The target is a DUF4242 domain-containing protein from Actinomycetota.

Target sequence: MFVTVIHHIHDPEGFQAAEAKALEAGLPSQVALPIHAATEDHKLGICIWEGESVDAVREVVEGAVGPWANNEYFEMHVDGLTPQLGT

Starting binder sequence: SMVRRMMRQMGLDPDDEEARRRLVEILEISFSYMDRLLEAKRNGTEEEYERIAREFQEYNRRVMREAEGDRRLIYMFLAAFALALLYFLAHQ

Modelled complex:
């Protein structure tokens, strides 16, 4: 399944360093991160994860970058891909 | 160009003209929906916003159905969707 993660980043430099370290170390085999993007100031980020469940993705994301962002998690279904997540 | 840079970052061949045109098309349509949603949020009604959101959802379903079995197309769609959503969230 795919999970959208919205990062409200309160420490852009810390977040970027932690993200780089986690990707360099290698992700657990049960998840993958096909898409990640952020604004130029790195205060807002979006990742799309592939994993078994929202909880599996949350565990990995919070362990990797949790100290530097407030993260929101949304299960993606084809029919659930709408900007209502951000209203 | 930004599109060619995106393709390189996803590990796609930026000289694949068909893939590039497809990614440009998805980006243009998705950002157009985001602009329409922002306009409806600022100056429209809840009903207008919800109608546009349903149209975008139907568009996304069509794109994903067409991409079925092609992981390259799925990733291009996911990238376009993520950028459009980031744009929407940054401007709301």
């Amino acid at each position: 399944m795919f999970v959208t993660v919205i990062h409200h980043i309160h420490d852009p430099e810390g977040f970027q360093a932690a993200e780089a370290k986690a990707l360099e170390a290698g992700l657990p085999s049960q998840v993958a991160l096909p898409i990640h993007a952020a604004t130029e100031d790195h205060k807002l980020g979006i990742c799309i994860w592939e994993g078994e469940s929202v909880d599996a993705v949350r565990e990995v994301v919070e362990g990797a970058v949790g100290p530097w962002a407030n993260n929101e998690y949304f299960e993606m279904h084809v029919d659930g891909l709408t900007p209502q997540l951000g209203t | 160009s930004m599109v060619r840079r995106m393709m390189r970052q996803m590990g796609l061949d930026p000289d694949d003209e068909e893939a590039r045109r497809r990614l440009v098309e998805i980006l243009e349509i998705s950002f157009s929906y985001m602009d329409r949603l922002l306009e409806a949020k600022r100056n429209g009604t809840e009903e207008e916003y919800e109608r546009i959101a349903r149209e975008f959802q139907e568009y996304n379903r069509r794109v994903m159905r067409e991409a079925e079995g092609d992981r390259r197309l799925i990733y291009m769609f996911l990238a376009a969707f993520a950028l459009a959503l980031l744009y929407f969230l940054a401007h709301q």

Every structure and outcome here is computed by a model, so the effects are plausible predictions that have not been checked by experiment.

What happens when the binder's alanine 90 is swapped to glycine? The candidate is predicted to bind worse than the starting design, which remains the running best. Ala90, in the fourth helix, only grazes the target's Leu44, yet with glycine the model cannot place the binder reliably. Glycine makes a backbone more flexible, so the cost may lie in a less stable helix.

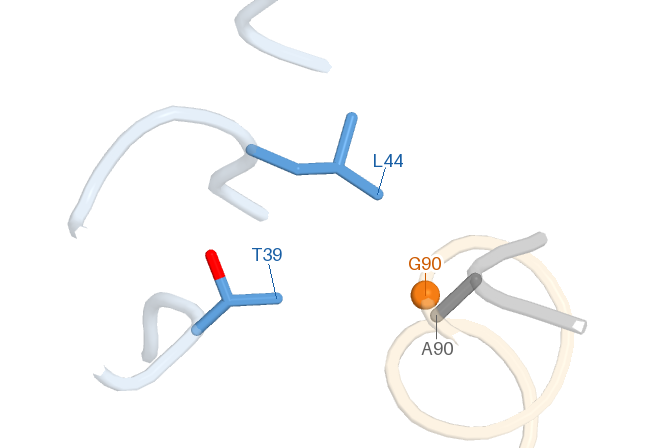
Alanine 90 to glycine beside the target's Thr39 and Leu44, with the old side chain in gray, the new in orange and target residues in blue. Only one of the repeated predictions is pictured each time, with dashes for its possible hydrogen bonds; the discussion ignores those that don't recur across predictions.

How does the binder fare with phenylalanine 77 to tryptophan, leucine 85 to methionine and leucine 86 to isoleucine? Predicted binding is weaker, and the swaps are dropped. In this fourth helix, Phe77 normally rests on the target's Leu81, Leu85 on its Ile46, and Leu86 across its Ala37 to Thr39 and Leu44 to Ile46. The replacements are all hydrophobic, but no dependable pose emerges. Shape probably matters here, though no single swap can be blamed.

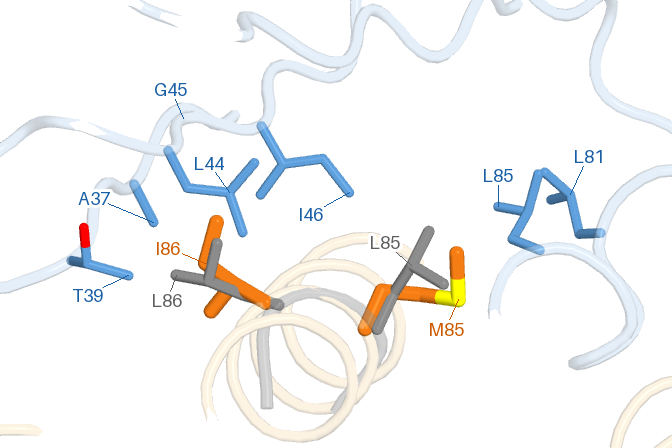
Leucine 86 to isoleucine and leucine 85 to methionine, with target residues including Ala37, Thr39, Leu44 and Ile46.

What does methionine 10 to leucine do in the first helix? Predicted binding is about the same, so the running best stands. Met10 has no lasting contact with the target, and leucine just brushes the target's Ile35, apparently too lightly to matter.

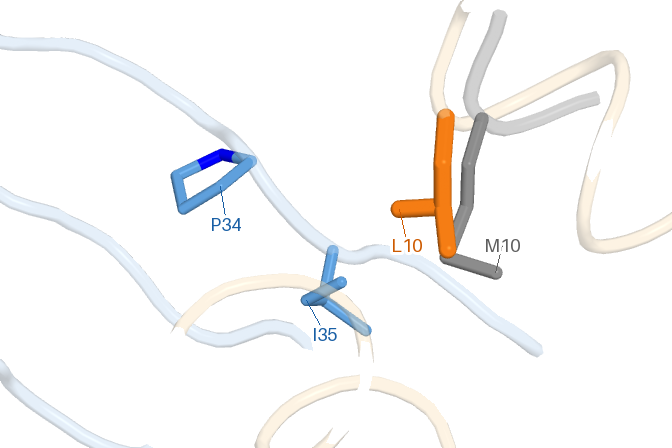
Methionine 10 to leucine near the target's Pro34 and Ile35.

What comes of combining asparagine 60 to serine, arginine 71 to methionine and phenylalanine 88 to methionine? The modelled interface deteriorates, and the candidate is set aside. In the running best, Asn60 skims the target's Leu81, Arg71 forms a salt bridge with its Glu50, and Phe88 lies against its Gly86. Methionine cannot supply that charge pairing, which is one possible cause, but the new pose is too uncertain to separate the effects.

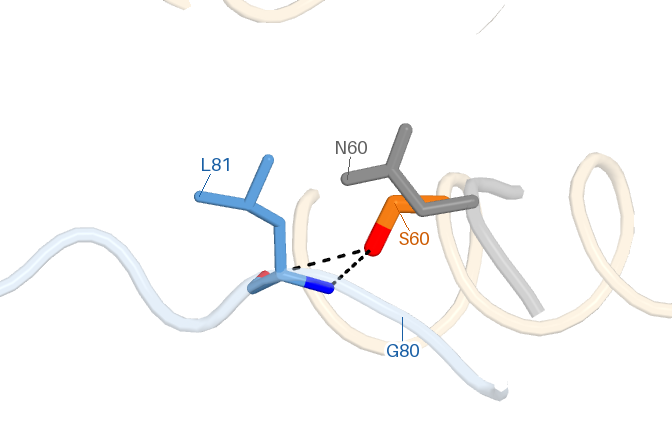
Asparagine 60 to serine beside the target's Gly80 and Leu81.

What if methionine 64 goes to serine, phenylalanine 81 to leucine and leucine 86 to arginine? Together they are expected to reduce affinity, and none is kept. The binder's Met64 ordinarily meets the target's Val78, and its Phe81 covers the target's Met76 and Leu81. Both side chains shrink, while arginine brings a charge to the largely nonpolar patch that Leu86 fills. Any of these could explain why the model finds no convincing arrangement.

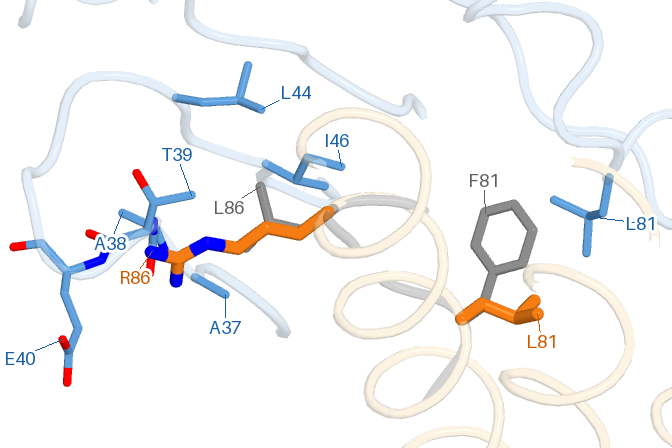
Leucine 86 to arginine and phenylalanine 81 to leucine, laid onto the earlier design's pose, with target residues including Ala37, Leu44, Ile46 and Leu81.

What is the effect of glutamine 57 to arginine in the third helix? The modelled interaction is essentially unchanged, and the starting design stays the running best. Both side chains lean on the target's Thr82, in a loop near the end of its chain. The added charge finds no salt bridge, so one long polar residue seems to stand in for another.

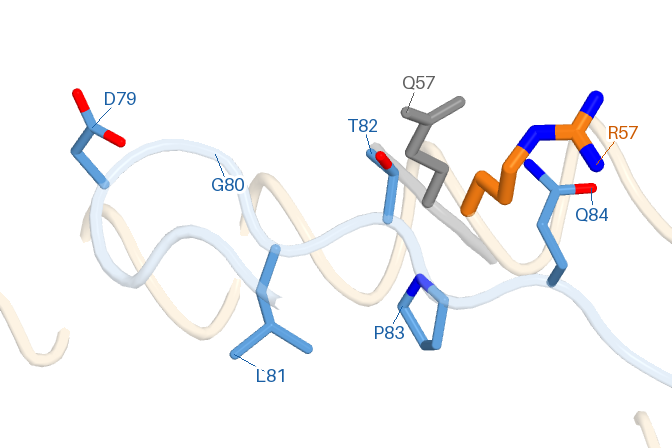
Glutamine 57 to arginine alongside the target's Asp79 to Gln84.

How do phenylalanine 56 to tyrosine, glutamine 57 to lysine and leucine 89 to isoleucine work together? Predicted binding holds level, and the swaps are not carried forward. Tyr56 keeps the contact with the target's Pro83 and adds Thr82. Lys57 stays on Thr82 and also reaches the target's Asp79, hydrogen bonding to its backbone, while Ile89 adds the target's Leu44 to the existing Ile6 contact. A richer set of contacts does not guarantee a better prediction.

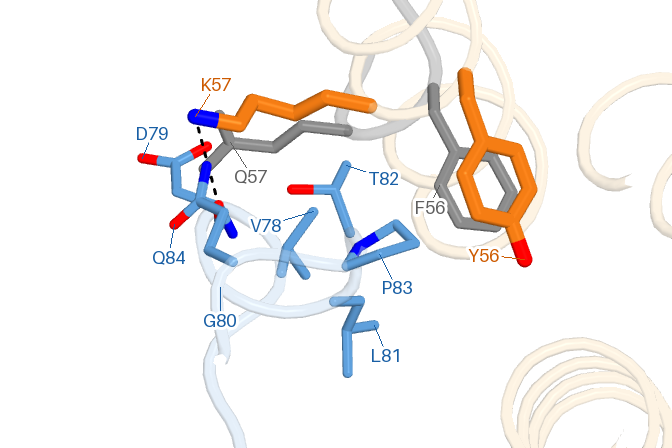
Glutamine 57 to lysine and phenylalanine 56 to tyrosine, with target residues including Asp79, Thr82 and Pro83.

What about methionine 10 to leucine, leucine 23 to phenylalanine and glutamine 57 to arginine at once? This candidate is predicted to bind better and becomes the running best, with all three swaps kept. Leu10 now settles against the target's Ile35. Arg57 leaves the target's Thr82 and only grazes Gly80, while the binder's Phe56 picks up Thr82.

Position 23, in the second helix, has no steady target contact before or after. The other two swaps made no difference singly, so Phe23 may help by adjusting the binder's own packing. It is never tested alone, however, and the gain belongs to the combination.

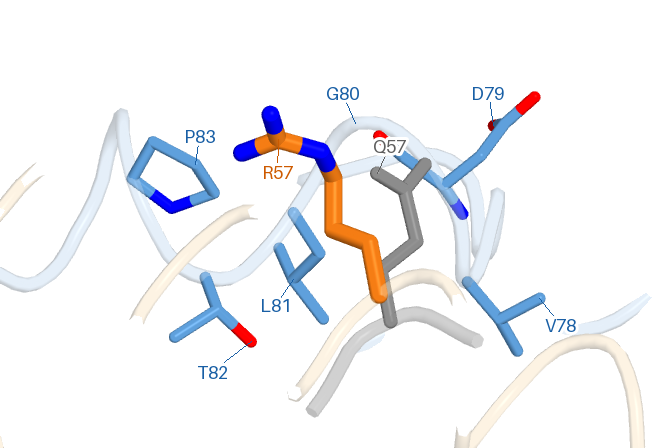
Glutamine 57 to arginine near the target's Asp79, Gly80 and Thr82.

Where does glutamine 9 to phenylalanine lead? The modelled interaction gets weaker, so Gln9 stays. From the first helix, glutamine lightly touches the target's Pro34, Ile35 and His36, and the ring brushes only Pro34 and His36. The binder's Asn60 gains packing on the target's Leu81, but Leu10 loses Ile35. The ring may disturb its neighbour while giving up glutamine's ability to hydrogen bond.

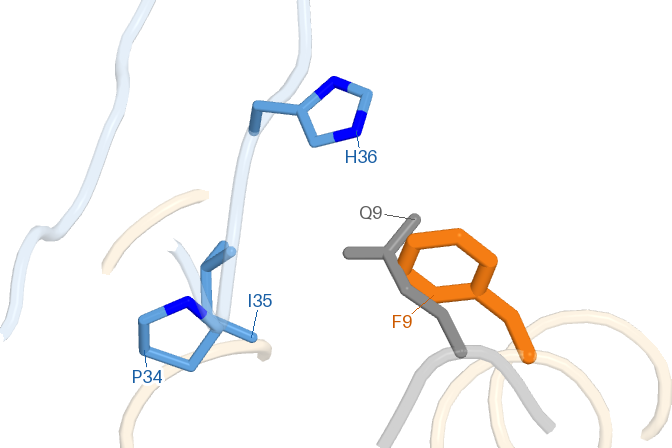
Glutamine 9 to phenylalanine beside the target's Pro34, Ile35 and His36.

What follows from arginine 57 to methionine? The swap is expected to reduce affinity and is discarded. Arginine's light touch on the target's Gly80 gives way to no lasting contact, and the binder's Leu10 again slips off Ile35. Since glutamine, arginine and lysine have all been tolerated here, the position seems to prefer a polar tip.

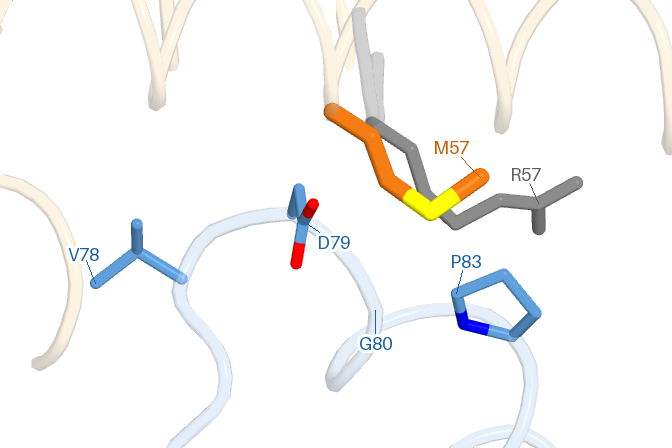
Arginine 57 to methionine near the target's Val78, Asp79, Gly80 and Pro83.

How does the fourth helix respond to alanine 82 to glutamine? Predicted binding is far weaker, and alanine is retained. Its methyl group sits against Ile46 and Ile48 on a strand of the target, whereas the glutamine variant has no trustworthy pose. There is probably too little room for a longer side chain, and a hydrophobic surface offers an amide no partner.

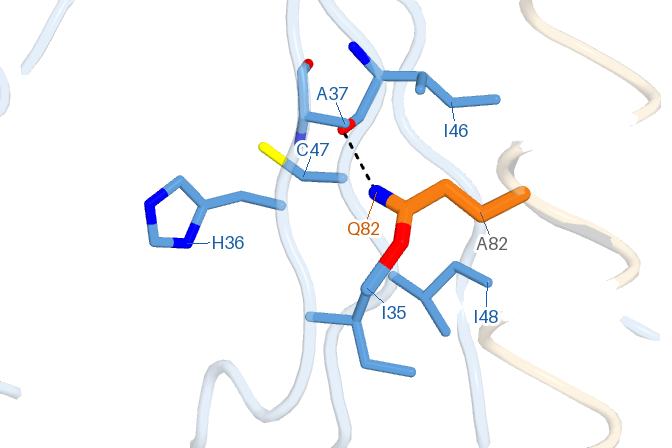
Alanine 82 to glutamine, with target residues including Ile35, Ala37, Ile46 and Ile48.

What does glutamine 9 to isoleucine bring? The modelled interface deteriorates sharply, leaving the running best as it is. Glutamine's slight contacts with the target's Pro34 to His36 hardly explain so large an effect, and the variant cannot be positioned with confidence. Like phenylalanine, isoleucine lacks a polar group, which may be what this site needs.

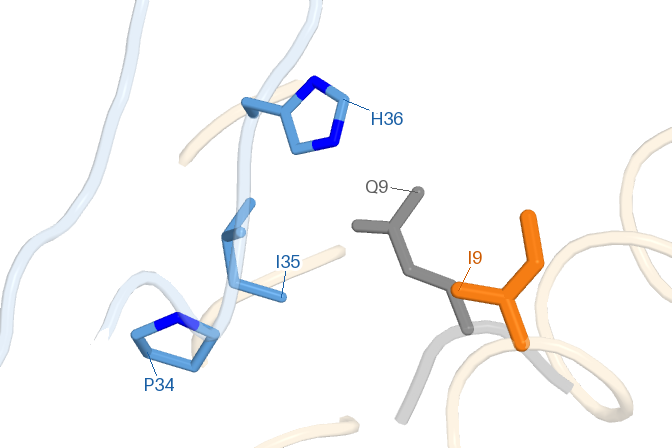
Glutamine 9 to isoleucine next to the target's Pro34, Ile35 and His36.

What changes with tyrosine 49 to phenylalanine in the third helix? The candidate is predicted to bind worse and is not adopted. Tyr49 hydrogen bonds to the backbone of the target's Gly86, while phenylalanine packs against the target's Leu85 instead. The two residues differ only by a hydroxyl, which suggests that the packing does not make up for losing this polar group.

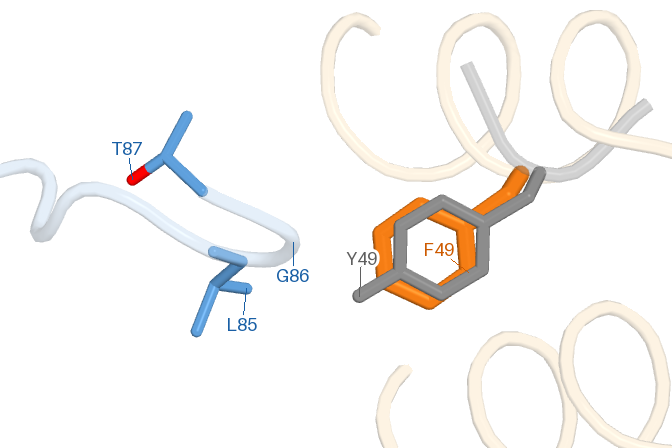
Tyrosine 49 to phenylalanine near the target's Leu85, Gly86 and Thr87.

What is the result of tyrosine 87 to arginine in the fourth helix? Predicted binding is far stronger, and this candidate becomes the running best. Neither side chain makes steady contact with the target. Elsewhere, the binder's Gln9 now packs on the target's His36, and Phe56 loses Thr82. These shifts do not account for the size of the gain, so an indirect effect on the binder's fold or surface charge is only a possibility.

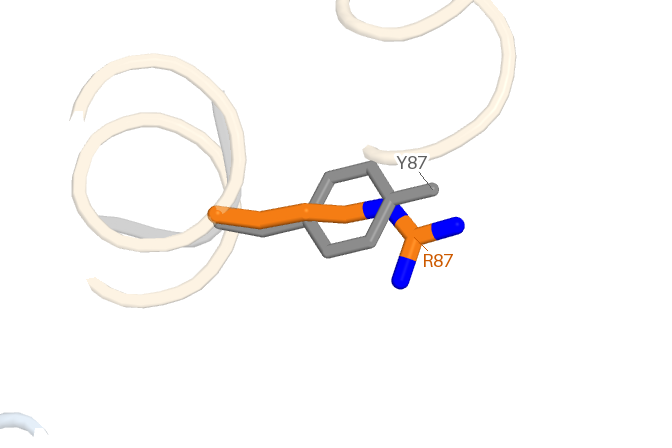
Tyrosine 87 to arginine, with no target residue close enough to be drawn.

How does leucine 78 to tyrosine play out? The modelled interface is about as good as before, so Leu78 remains. From the fourth helix, leucine contacts the target's Phe2, Ile35, Ile48 and Met76, of which tyrosine keeps Phe2 and Met76. The binder's Ile74 also loses Phe2, but its Lys41, Phe56 and Arg57 gain the target's Leu85, Thr82 and Asp79, respectively. The losses and gains may roughly cancel.

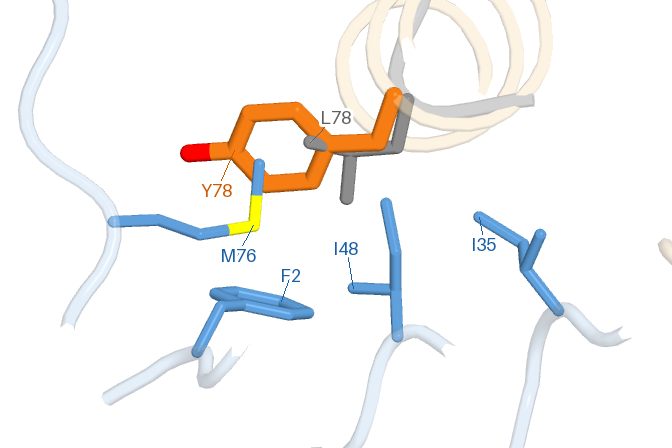
Leucine 78 to tyrosine among the target's Phe2, Ile35, Ile48 and Met76.

What happens with glutamate 46 to lysine, alanine 53 to glycine and methionine 64 to isoleucine, all in the third helix? The modelled interaction gets much weaker, and all three are dropped. Positions 46 and 53 lose their faint contacts with the target's Leu85 and Thr82, while position 64 goes from skimming its Val78 to packing on its Leu81. The binder's Met34 and Ile74 also come away from the target's Pro83 and Phe2. A charge reversal, a glycine or a beta-branched residue could each unsettle the helix, and their effects cannot be told apart.

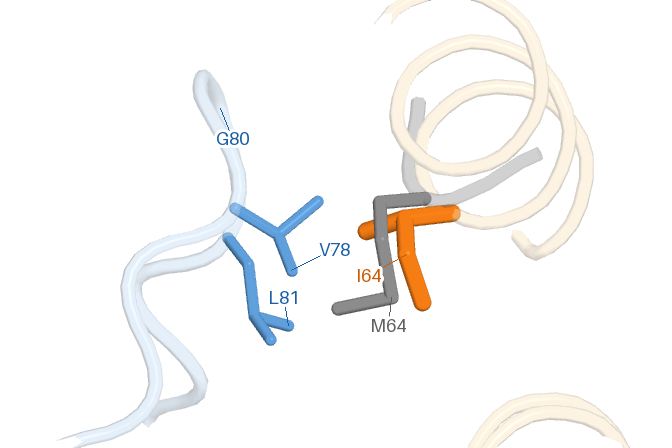
Methionine 64 to isoleucine near the target's Val78, Gly80 and Leu81.

How does glutamine 9 to leucine compare with the running best? It is expected to reduce affinity greatly, so glutamine stays. Gln9 by now packs on the target's His36 and hydrogen bonds to its backbone, whereas leucine holds no steady contact. The binder's Arg57 and Leu85 gain the target's Asp79 and Pro83, but Leu86 loses Gly45. Aromatic and aliphatic replacements have all fared worse here, which points to the value of the amide.

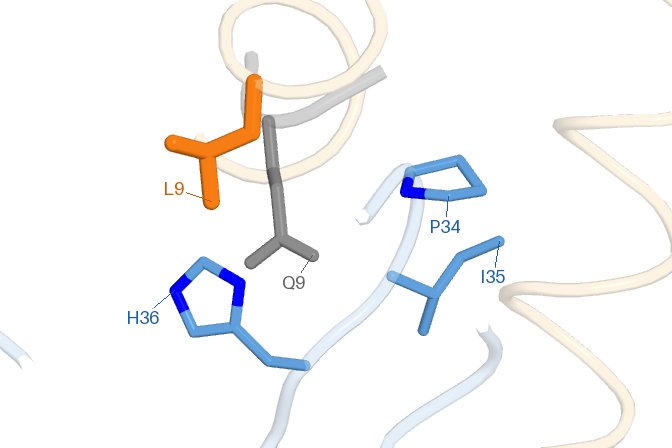
Glutamine 9 to leucine beside the target's Pro34, Ile35 and His36.

What do arginine 57 to serine, tyrosine 75 to phenylalanine and alanine 79 to phenylalanine do together? The candidate is predicted to bind much worse and is set aside. In the running best, Arg57 rests on the target's Thr82, Tyr75 lies on its Phe2 and Pro34 and hydrogen bonds to Glu50, and Ala79 fits against its Ile35. The variant yields no reliable pose. Shortening position 57, removing the hydroxyl and crowding Ile35 are all plausible causes.

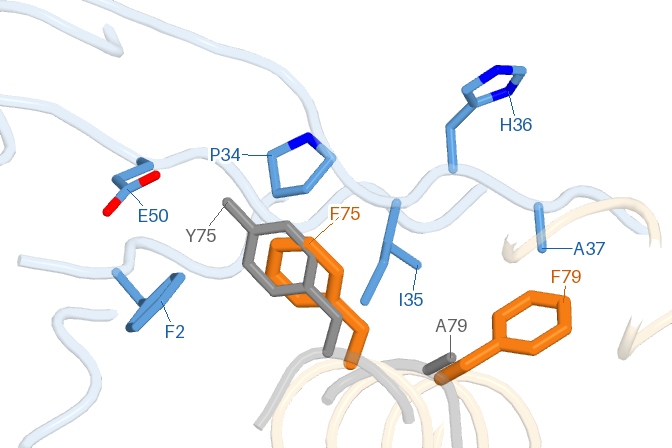
Tyrosine 75 to phenylalanine and alanine 79 to phenylalanine, with target residues including Phe2, Pro34, Ile35 and Glu50.

The best design overall carries methionine 10 to leucine, leucine 23 to phenylalanine, glutamine 57 to arginine and tyrosine 87 to arginine. It is predicted to bind far better than the start, and its interface is modelled with confidence.

Final binder sequence: SMVRRMMRQLGLDPDDEEARRRFVEILEISFSYMDRLLEAKRNGTEEEYERIAREFREYNRRVMREAEGDRRLIYMFLAAFALALLRFLAHQ

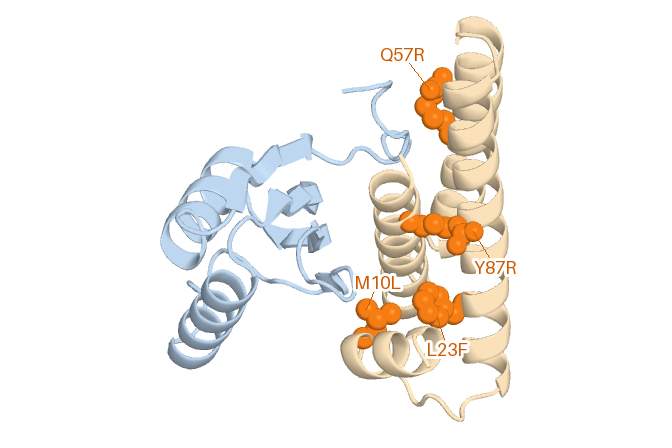
The whole final complex, with the target in pale blue, the binder in pale orange and side chains that differ from the start as orange spheres.

For this target, the predictions favor a hydrophobic fourth helix laid across its strands. The binder's Ile74 and Leu78 cover the target's Phe2, and Leu78 also reaches Ile35, Ile48 and Met76. Its Phe77 and Phe81 meet the target's Leu81, its Leu85 and Leu89 meet Ile46 and Ile6, and its Leu86 spans Ala37 to Thr39 and Leu44 to Ile46. Small side chains appear to suit binder position 82, against Ile48, and less certainly position 79, against Ile35.

Around that core, the models favor glutamine at binder position 9 for the target's His36 backbone, with Leu10 beside it on Ile35. They also favor tyrosine at 49 and a long polar residue at 57 along the target's terminal loop. Arg71 and Tyr75 pair with the target's Glu50, though neither is tested alone. Arg87 and, as part of a combination, Phe23 are favored without steady target contact.

The predictions argue against hydrophobic residues at binder position 9, methionine at 57, phenylalanine at 49, glutamine at 82 and glycine at 90. Replacing Leu86 also looks risky, although both such swaps come with others.